Student: What is the starting design, and how does it sit? The target is the flagellar biosynthesis repressor FlbT from Rhodospirillales, or possibly one domain of it: MPLIIDLKPGEKLIINGAVLENASSNTKVRVLNDCSILRQKEILSDDDSVTPASRVYFALQCAYIFPSKRAEYLRMYSHYLDSYVMACPSAAILATEISEAVAEGHYYKALKSTRHLLDHENKVLGLLQHAAEAEVEAEAEAEAGVEAGAGGEEPGAAEE

The binder is an antibody Fv, numbered sequentially along each chain: VH: EVQLVESGGGLVQPGGSLRLSCAASGFLGFWDKLHWVRQAPGKGLEWVSAIWVRFPNTYYADSVKGRFTISRDNSKNTLYLQMNSLRAEDTAVYYCARSSELGDSRSNAIDVWGQGTLVTVSS VL: DIQMTQSPSSLSASVGDRVTITCQASQDINDWLNWYQQKPGKAPKLLIYDATSLQTGVPSRFSGSGSGTDFTFTISSLQPEDIATYYCQQNFDTPWTFGQGTKVEIK

Predicted starting complex, target first:
């Protein structure tokens, strides 16, 4: 089924690595065949790339969009991905999927796979926060001498 | 936060050339543009030129097209305006400016201004 | 090029008065209109973007309205520090263009 894309004035669309901007009024674009499409909201700004996984994503998006600097951005990508896996070995399968797509020059596929790395990071950060909260709660209960709250409390496992 | 500081203004004869510089500090956004905007003494604001922070595309007012060239040095985070074939009507304070997508808007509004540098074109 | 016609060119008002400045575009620019304040010897300052959106840190006595070709800027209660020249500006199409400015003074 043909994809119809609504574009507001000034809205950007990335098709096969080319960045398009709607320079006119509201418009619709019908996509007649399969292609790789990113919406503007899927592009991170420098300010949004502050976590380890988001740095991997940002380097890959720049490698995709800027062919003249691709080698530089791919070196940054490799460094950030290796660092992430060293800190979070449970991401090794995701990292392999990403790096295989990059090796084939399939940067769009690599970006889509890297969204799973962002999700993995959010899960890891969530587990670390729950473990920290459980430690604070357990310490508070131990200091208060409260017996009634001790049964069945177990912190979530942290993988990082 | 972004700060902009212009330099390179001065006195130049008609037909002469001058290069303005604008040092940017802070983080520029992925979809930001940098601009030159001028103001002749006692007159209003006139947009002169723009360039994307991340893309090579450039834009010019008709009054300067072919005479002025906007450029950027990413390694120094510096914006330039090369002004050739200067005319008396180019006499103005030249502001460096940044535009950004504010809020959820896709319009790109100028929200940061430098203090300006004076260019005087006179015999 | 899109022409921006601003009215009035100047006005005088008393502290506490409601001040209204209008701006007309030569073609439909949707809501891609900004309002700037410039005090003597200073760089301009953004007050309103997208015709109606108040920039962070700008007092709520400033407001904007309109879309298409007709726009209005309002100061609900003029303060002494509001003495300045005000400019409308379209960012719909290049070249970006400003109105000629409105000088606001206290009586």
């Amino acid at each position: 089924m043909p994809l119809i894309i609504d574009l507001k004035p000034g809205e950007k669309l990335i098709i096969n690595g080319a960045v398009l901007e709607n320079a006119s009024s509201n418009t619709k674009v019908r996509v007649l065949n399969d292609c790789s499409i990113l919406r503007q909201k899927e592009i991170l700004s420098d300010d949004d790339s502050v976590t380890p996984a988001s740095r991997v994503y940002f380097a890959l998006q720049c490698a995709y969009i800027f062919p003249s600097k691709r080698a530089e951005y791919l070196r940054m990508y490799s460094h950030y991905l290796d660092s992430y896996v060293m800190a979070c070995p449970s991401a090794a399968i995701l990292a392999t999927e990403i790096s295989e797509a990059v090796a084939e020059g399939h940067y769009y596929k690599a970006l889509k796979s890297t969204r799973h790395l962002l999700d993995h990071e959010n899960k890891v950060l969530g587990l670390l926060q729950h473990a920290a909260e459980a430690e604070v709660e357990a310490e508070a209960e131990a200091e208060a001498g409260v017996e009634a709250g001790a049964g069945g409390e177990e912190p979530g496992a942290a993988e990082e | 936060e972004v700060q902009l500081v212009e330099s390179g203004g001065g006195l130049v004869q008609p037909g002469g050339s001058l290069r303005l510089s604008c040092a940017a500090s802070g983080f520029l956004g992925f979809w930001d543009k940098l601009h030159w905007v001028r103001q002749a003494p006692g007159k209003g604001l006139e947009w002169v030129s723009a360039i994307w922070v991340r893309f090579p595309n450039t834009y010019y007012a008709d009054s300067v097209k072919g005479r002025f060239t906007i450029s950027r040095d990413n390694s120094k985070n510096t914006l330039y305006l090369q002004m050739n074939s200067l005319r008396a009507e180019d006499t103005a304070v030249y502001y460096c400016a940044r535009s950004s997508e504010l809020g959820d808007s896709r319009s790109n509004a100028i929200d940061v201004w430098g203090q300006g540098t004076l260019v005087t074109v006179s015999s | 090029d899109i022409q921006m016609t601003q009215s009035p060119s100047s006005l005088s008002a008393s502290v506490g008065d409601r001040v209204t400045i209008t701006c007309q575009a030569s073609q439909d620019i949707n809501d891609w209109l900004n309002w700037y304040q410039q005090k003597p010897g200073k760089a301009p300052k953004l007050l309103i973007y997208d015709a109606t959106s108040l920039q962070t840190g700008v007092p709520s006595r400033f407001s904007g309205s309109g879309s298409g070709t007709d726009f209005t800027f309002t100061i609900s209660s003029l303060q002494p520090e509001d003495i300045a020249t005000y400019y409308c500006q379209q960012n719909f199409d290049t070249p970006w263009t400003f109105g000629q400015g409105t000088k606001v003074e206290i009586k």

Tutor: The structures and outcomes here are all computational predictions, not measurements. The heavy chain makes most of the contact. In CDR-H1, heavy F30 rests against target I43, S45, F58 and F66, and heavy W31 against target K12, V19, Q40 and I43. In CDR-H2, heavy W52 meets target K12 and E21, heavy R54 pairs with target D46, and heavy F55 touches target V19 and F66.

In CDR-H3, heavy E101 forms a salt bridge with target K12 and a hydrogen bond to target Q40, while heavy R106 lies along target G10, E11 and Q40. Light W32 covers target P9 and G10.

Student: If heavy F30->W is made, does binding suffer?

Tutor: Yes, it is predicted to suffer. Tryptophan keeps target I43, F58 and F66 and reaches helical Q61, C62 and I65, but leaves target S45. Heavy F27 also picks up target D46. The larger ring probably fits this largely hydrophobic site less comfortably, despite touching more. The starting design remains our working design.

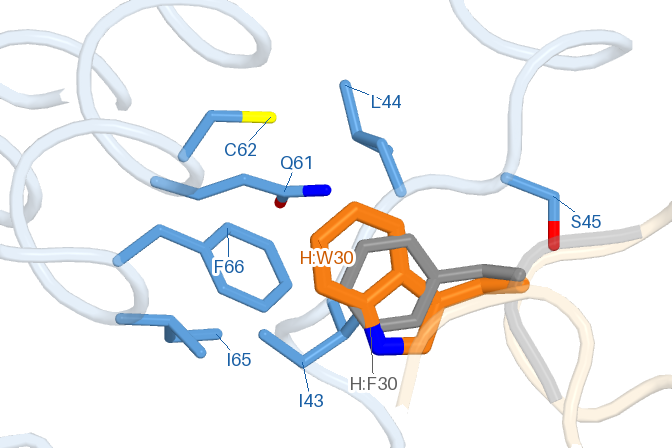
Heavy F30->W near target I43, S45, Q61, I65 and F66, with the old side chain gray, the new one orange and target residues blue. Only one of the repeated predictions is pictured each time, with dashes for its possible hydrogen bonds; the description keeps to bonds found in a majority of the models.

Student: Could heavy R54->W boost affinity?

Tutor: No, predicted affinity falls sharply, so arginine stays. The mutant gives up the salt bridge to target D46 and a hydrogen bond to target Y73, and instead lies against target D46, F58 and F66. Although heavy F30 gains target I65, the bulky indole may crowd the site or cover the aspartate without balancing its charge.

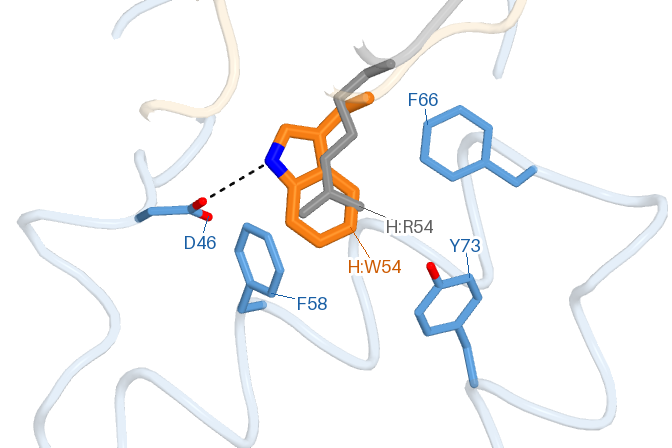
Heavy R54->W with target D46, F58, F66 and Y73.

Student: Does heavy W31->E strengthen or weaken the complex?

Tutor: It weakens the predicted complex greatly, and we keep tryptophan. Its ring spans target K12, V19, Q40 and I43, whereas the mutant cannot be placed reliably at all. Glutamate might seem a good partner for the lysine, but it presumably cannot replace that broad nonpolar surface.

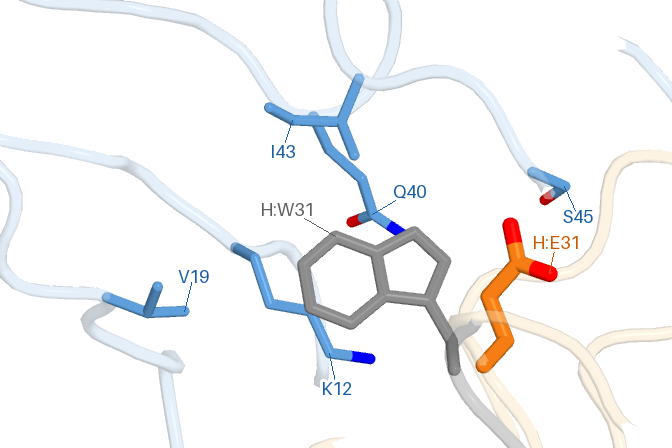
Heavy W31->E laid onto the earlier design's pose, with target K12, V19, Q40, I43 and S45.

Student: Is complex formation favoured or disfavoured by heavy R106->Y?

Tutor: Favoured, according to the prediction. Tyrosine loses arginine's hydrogen bond to target Q40, but still lies against target G10, E11 and Q40 and extends to K8. Glycine leaves the strand's backbone accessible, which may suit a flat ring, and removing a positive charge near the target's lysines could help too. This mutant becomes the working design.

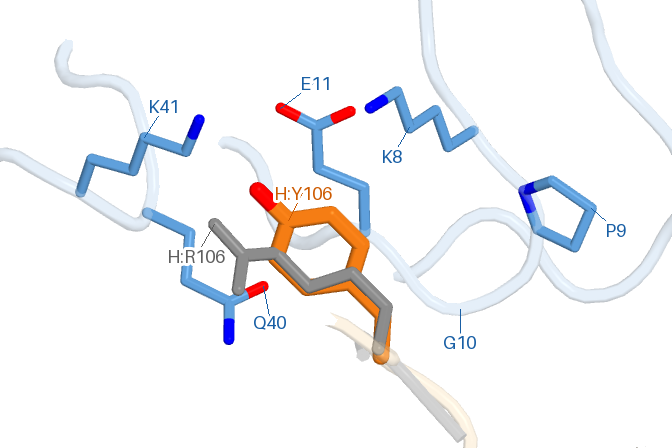
Heavy R106->Y with target K8, G10, E11 and Q40.

Student: Summarise the binding consequence of light N30->H.

Tutor: Predicted binding is essentially unaltered. In CDR-L1, asparagine only grazes target P9 and S25. Histidine settles against that serine, but this small contact seems to add little, so the mutation is not carried forward.

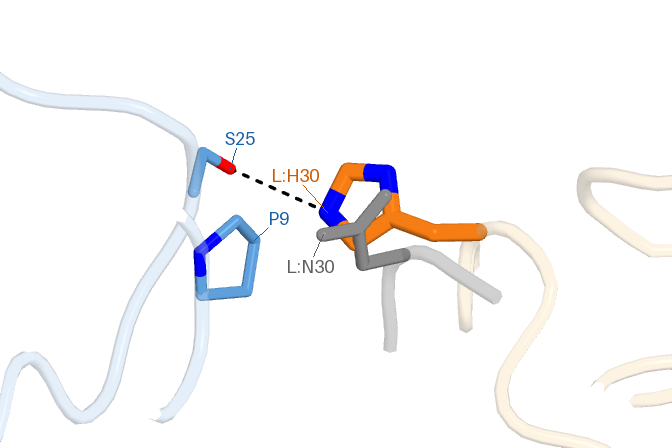
Light N30->H with target P9 and S25.

Student: Does heavy R54->F undermine what the working design already does well?

Tutor: No, it builds on it, with better predicted binding. Arginine here touches target F58 as well as bonding to D46 and Y73. Phenylalanine gives up both polar links and nestles against target F58 and F66. Tryptophan reaches those rings too, so the difference may be that the smaller ring fits without pressing on target D46. The working design now carries heavy F54 and Y106.

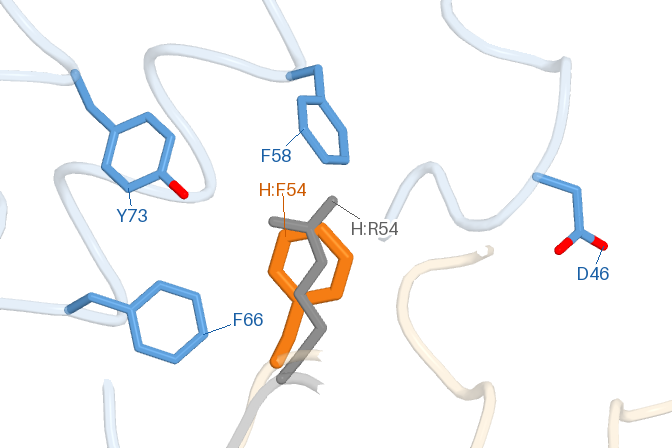
Heavy R54->F with target D46, F58, F66 and Y73.

Student: Would binding suffer with heavy F55->Y?

Tutor: Yes, the prediction is much worse, and phenylalanine stays. Tyrosine retains target V19 and F66 and adds I65. Elsewhere, heavy Y106 gains a backbone hydrogen bond with target K12, while light W32 loses target P9. The hydroxyl may be hard to accommodate among nonpolar side chains, shifting the whole binder.

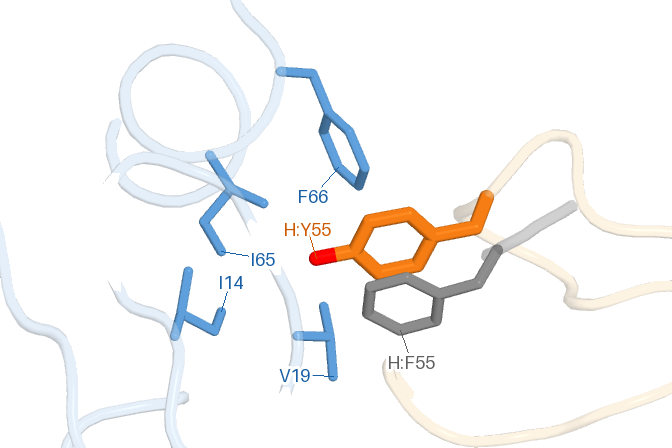
Heavy F55->Y with target I14, V19, I65 and F66.

Student: Could heavy F54->A raise affinity?

Tutor: No, it likely reduces it. Where phenylalanine meets target F58 and F66, alanine only brushes F66. Heavy F30 also loses target F58 and I65, despite gaining a backbone hydrogen bond with target S45. That suggests the ring both fills space and supports its neighbour, and we keep it.

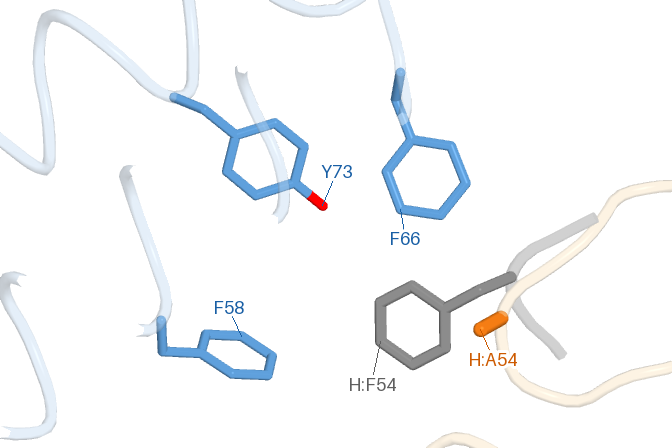
Heavy F54->A with target F58, F66 and Y73.

Student: Does heavy F30->Y make the complex stronger or weaker?

Tutor: Much weaker, as modelled, so it is set aside. In the working design, heavy F30 touches target I43, S45, F58, C62, I65 and F66, and its backbone hydrogen-bonds to that of S45. Tyrosine gains a hydrogen bond to target Q61 but loses target S45 and I65, and heavy F54 slips off target F58. Like tryptophan, it reaches target Q61 while leaving S45, which suggests that enlarging this ring displaces it.

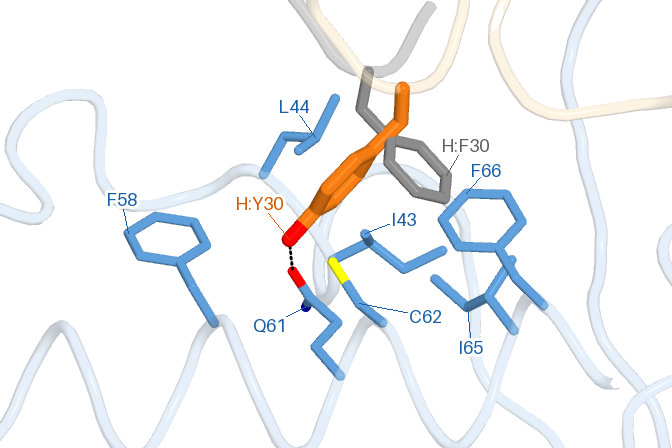
Heavy F30->Y with target I43, F58, Q61, C62, I65 and F66.

Student: Does heavy F55->S favour or disfavour complex formation?

Tutor: It is predicted to disfavour it, so the working design stands. Serine keeps target F66 but loses V19. Heavy F54 loses target F66, and light W32 loses target P9. There are gains: heavy F30 reaches target Q61, heavy W52 reaches target F66, and heavy F54 forms a backbone hydrogen bond with target Y73. These apparently cannot replace a nonpolar ring bridging target V19 and F66.

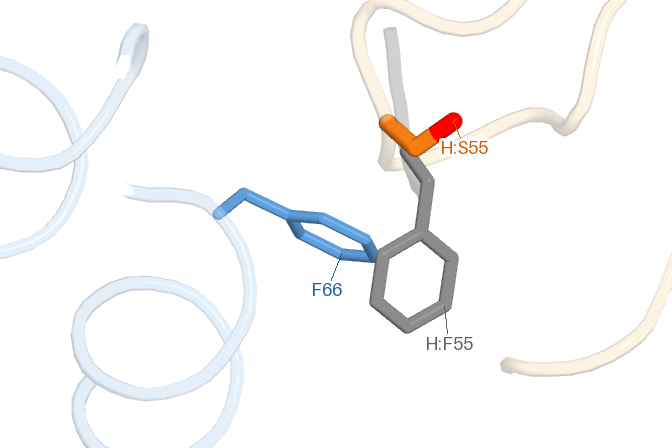
Heavy F55->S beside target F66, with the old binder laid onto the new pose.

Student: What does heavy F54->M mean for binding?

Tutor: Reduced binding is predicted, and phenylalanine stays. Methionine holds target F66 but lets go of F58. As with alanine, heavy F30 gains a backbone hydrogen bond with target S45 and loses target I65. Hydrophobicity alone seems insufficient, and the shape of the ring probably matters.

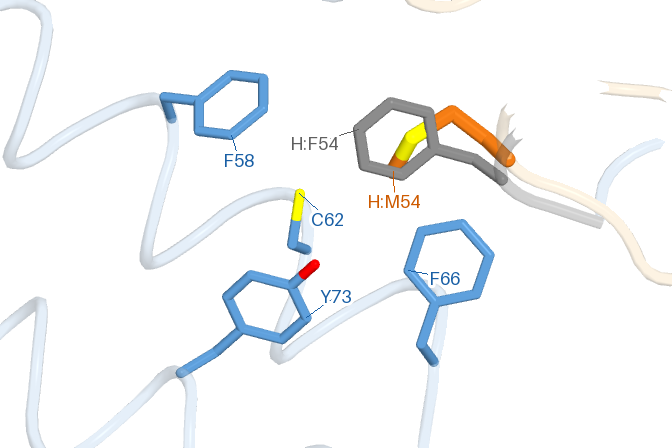
Heavy F54->M with target F58, C62, F66 and Y73.

Student: Does heavy Y106->M undercut the working design?

Tutor: Yes, it lowers predicted binding, so we retain tyrosine. Methionine touches only target E11, giving up K8, G10 and Q40. It is uncharged too, so tyrosine's advantage over arginine probably involves its broad face and not merely the removal of charge.

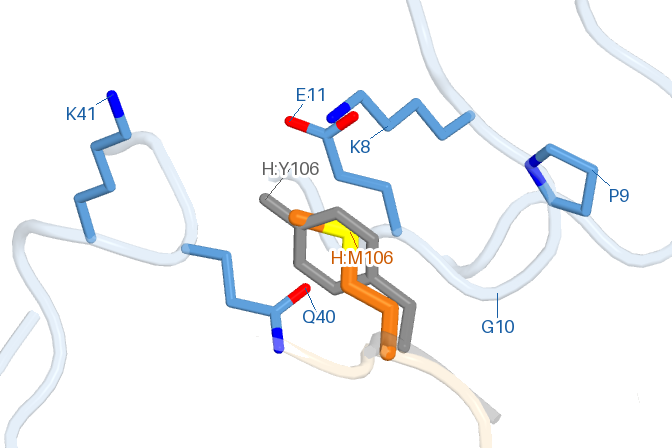
Heavy Y106->M with target K8, G10, E11 and Q40.

Student: If we make heavy D32->Y, does binding suffer?

Tutor: Yes, it is expected to suffer badly, and aspartate stays. That aspartate sits near target D46, so the mutation removes a possible repulsion, but tyrosine finds no stable contact. Heavy L28 gains target D46, while heavy F30 loses target S45 and I65 and heavy F54 loses target F58. The aspartate may help shape CDR-H1, or tyrosine may simply be too bulky.

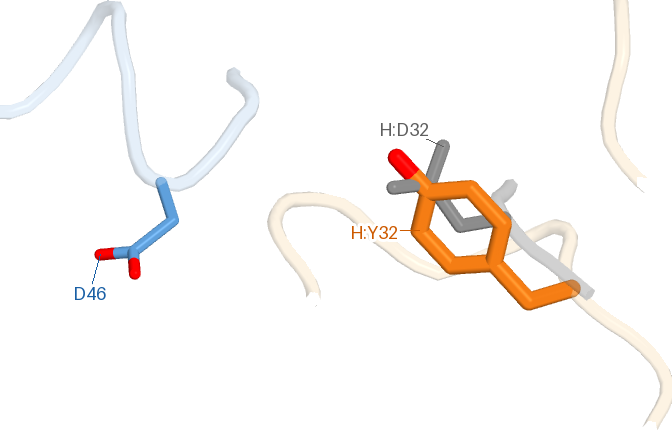
Heavy D32->Y with target D46.

Student: Could heavy W52->Y improve affinity?

Tutor: No, it likely stays about level. In the working design, tryptophan only skims target K12 and E21. Tyrosine forms a hydrogen bond with that glutamate, perhaps worth little in competition with water. We keep tryptophan.

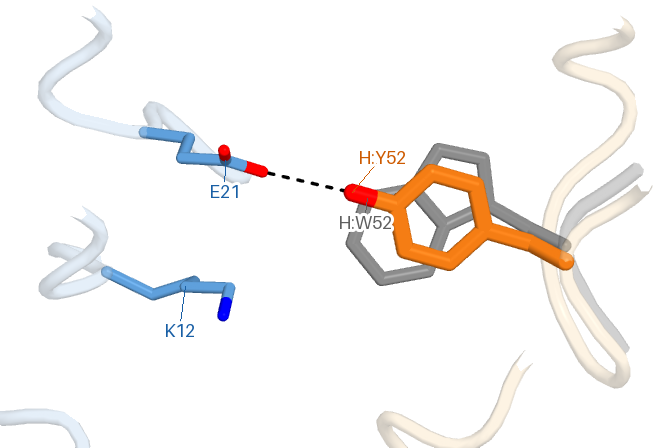
Heavy W52->Y with target K12 and E21.

Student: Which design is best overall?

Tutor: The one with heavy R54->F and R106->Y. It is predicted to bind better than the starting design, and its interface is modelled with confidence: VH: EVQLVESGGGLVQPGGSLRLSCAASGFLGFWDKLHWVRQAPGKGLEWVSAIWVFFPNTYYADSVKGRFTISRDNSKNTLYLQMNSLRAEDTAVYYCARSSELGDSYSNAIDVWGQGTLVTVSS VL: DIQMTQSPSSLSASVGDRVTITCQASQDINDWLNWYQQKPGKAPKLLIYDATSLQTGVPSRFSGSGSGTDFTFTISSLQPEDIATYYCQQNFDTPWTFGQGTKVEIK

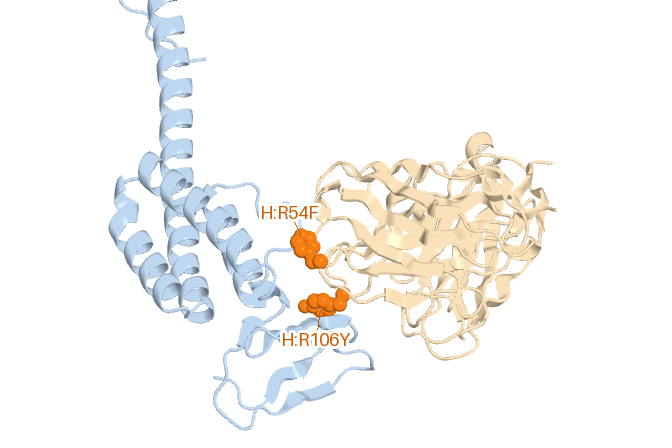
The whole final complex, with the target pale blue, the binder pale orange and the side chains that differ from the start as orange spheres.

Student: So what does this target want from a binder?

Tutor: The predictions favour closely fitted aromatic rings. They prefer phenylalanine at heavy 30, 54 and 55, around target F66 and the nearby I43, F58 and V19. They also favour tryptophan at heavy 31, across target K12, V19, Q40 and I43, and tyrosine at heavy 106, along target K8, G10, E11 and Q40. The salt bridge from heavy E101 to target K12 and the contact of light W32 with target P9 and G10 persist, though neither binder residue is tested by mutation.

The predictions argue against bigger rings at heavy 30 and 54, hydroxyls at heavy 30 and 55, smaller or flexible substitutes for the key rings, glutamate at heavy 31 and tyrosine at heavy 32. Light 30 and heavy 52 tolerate the mutations tried. On this surface, a ring that fits appears to count for more than an extra hydrogen bond.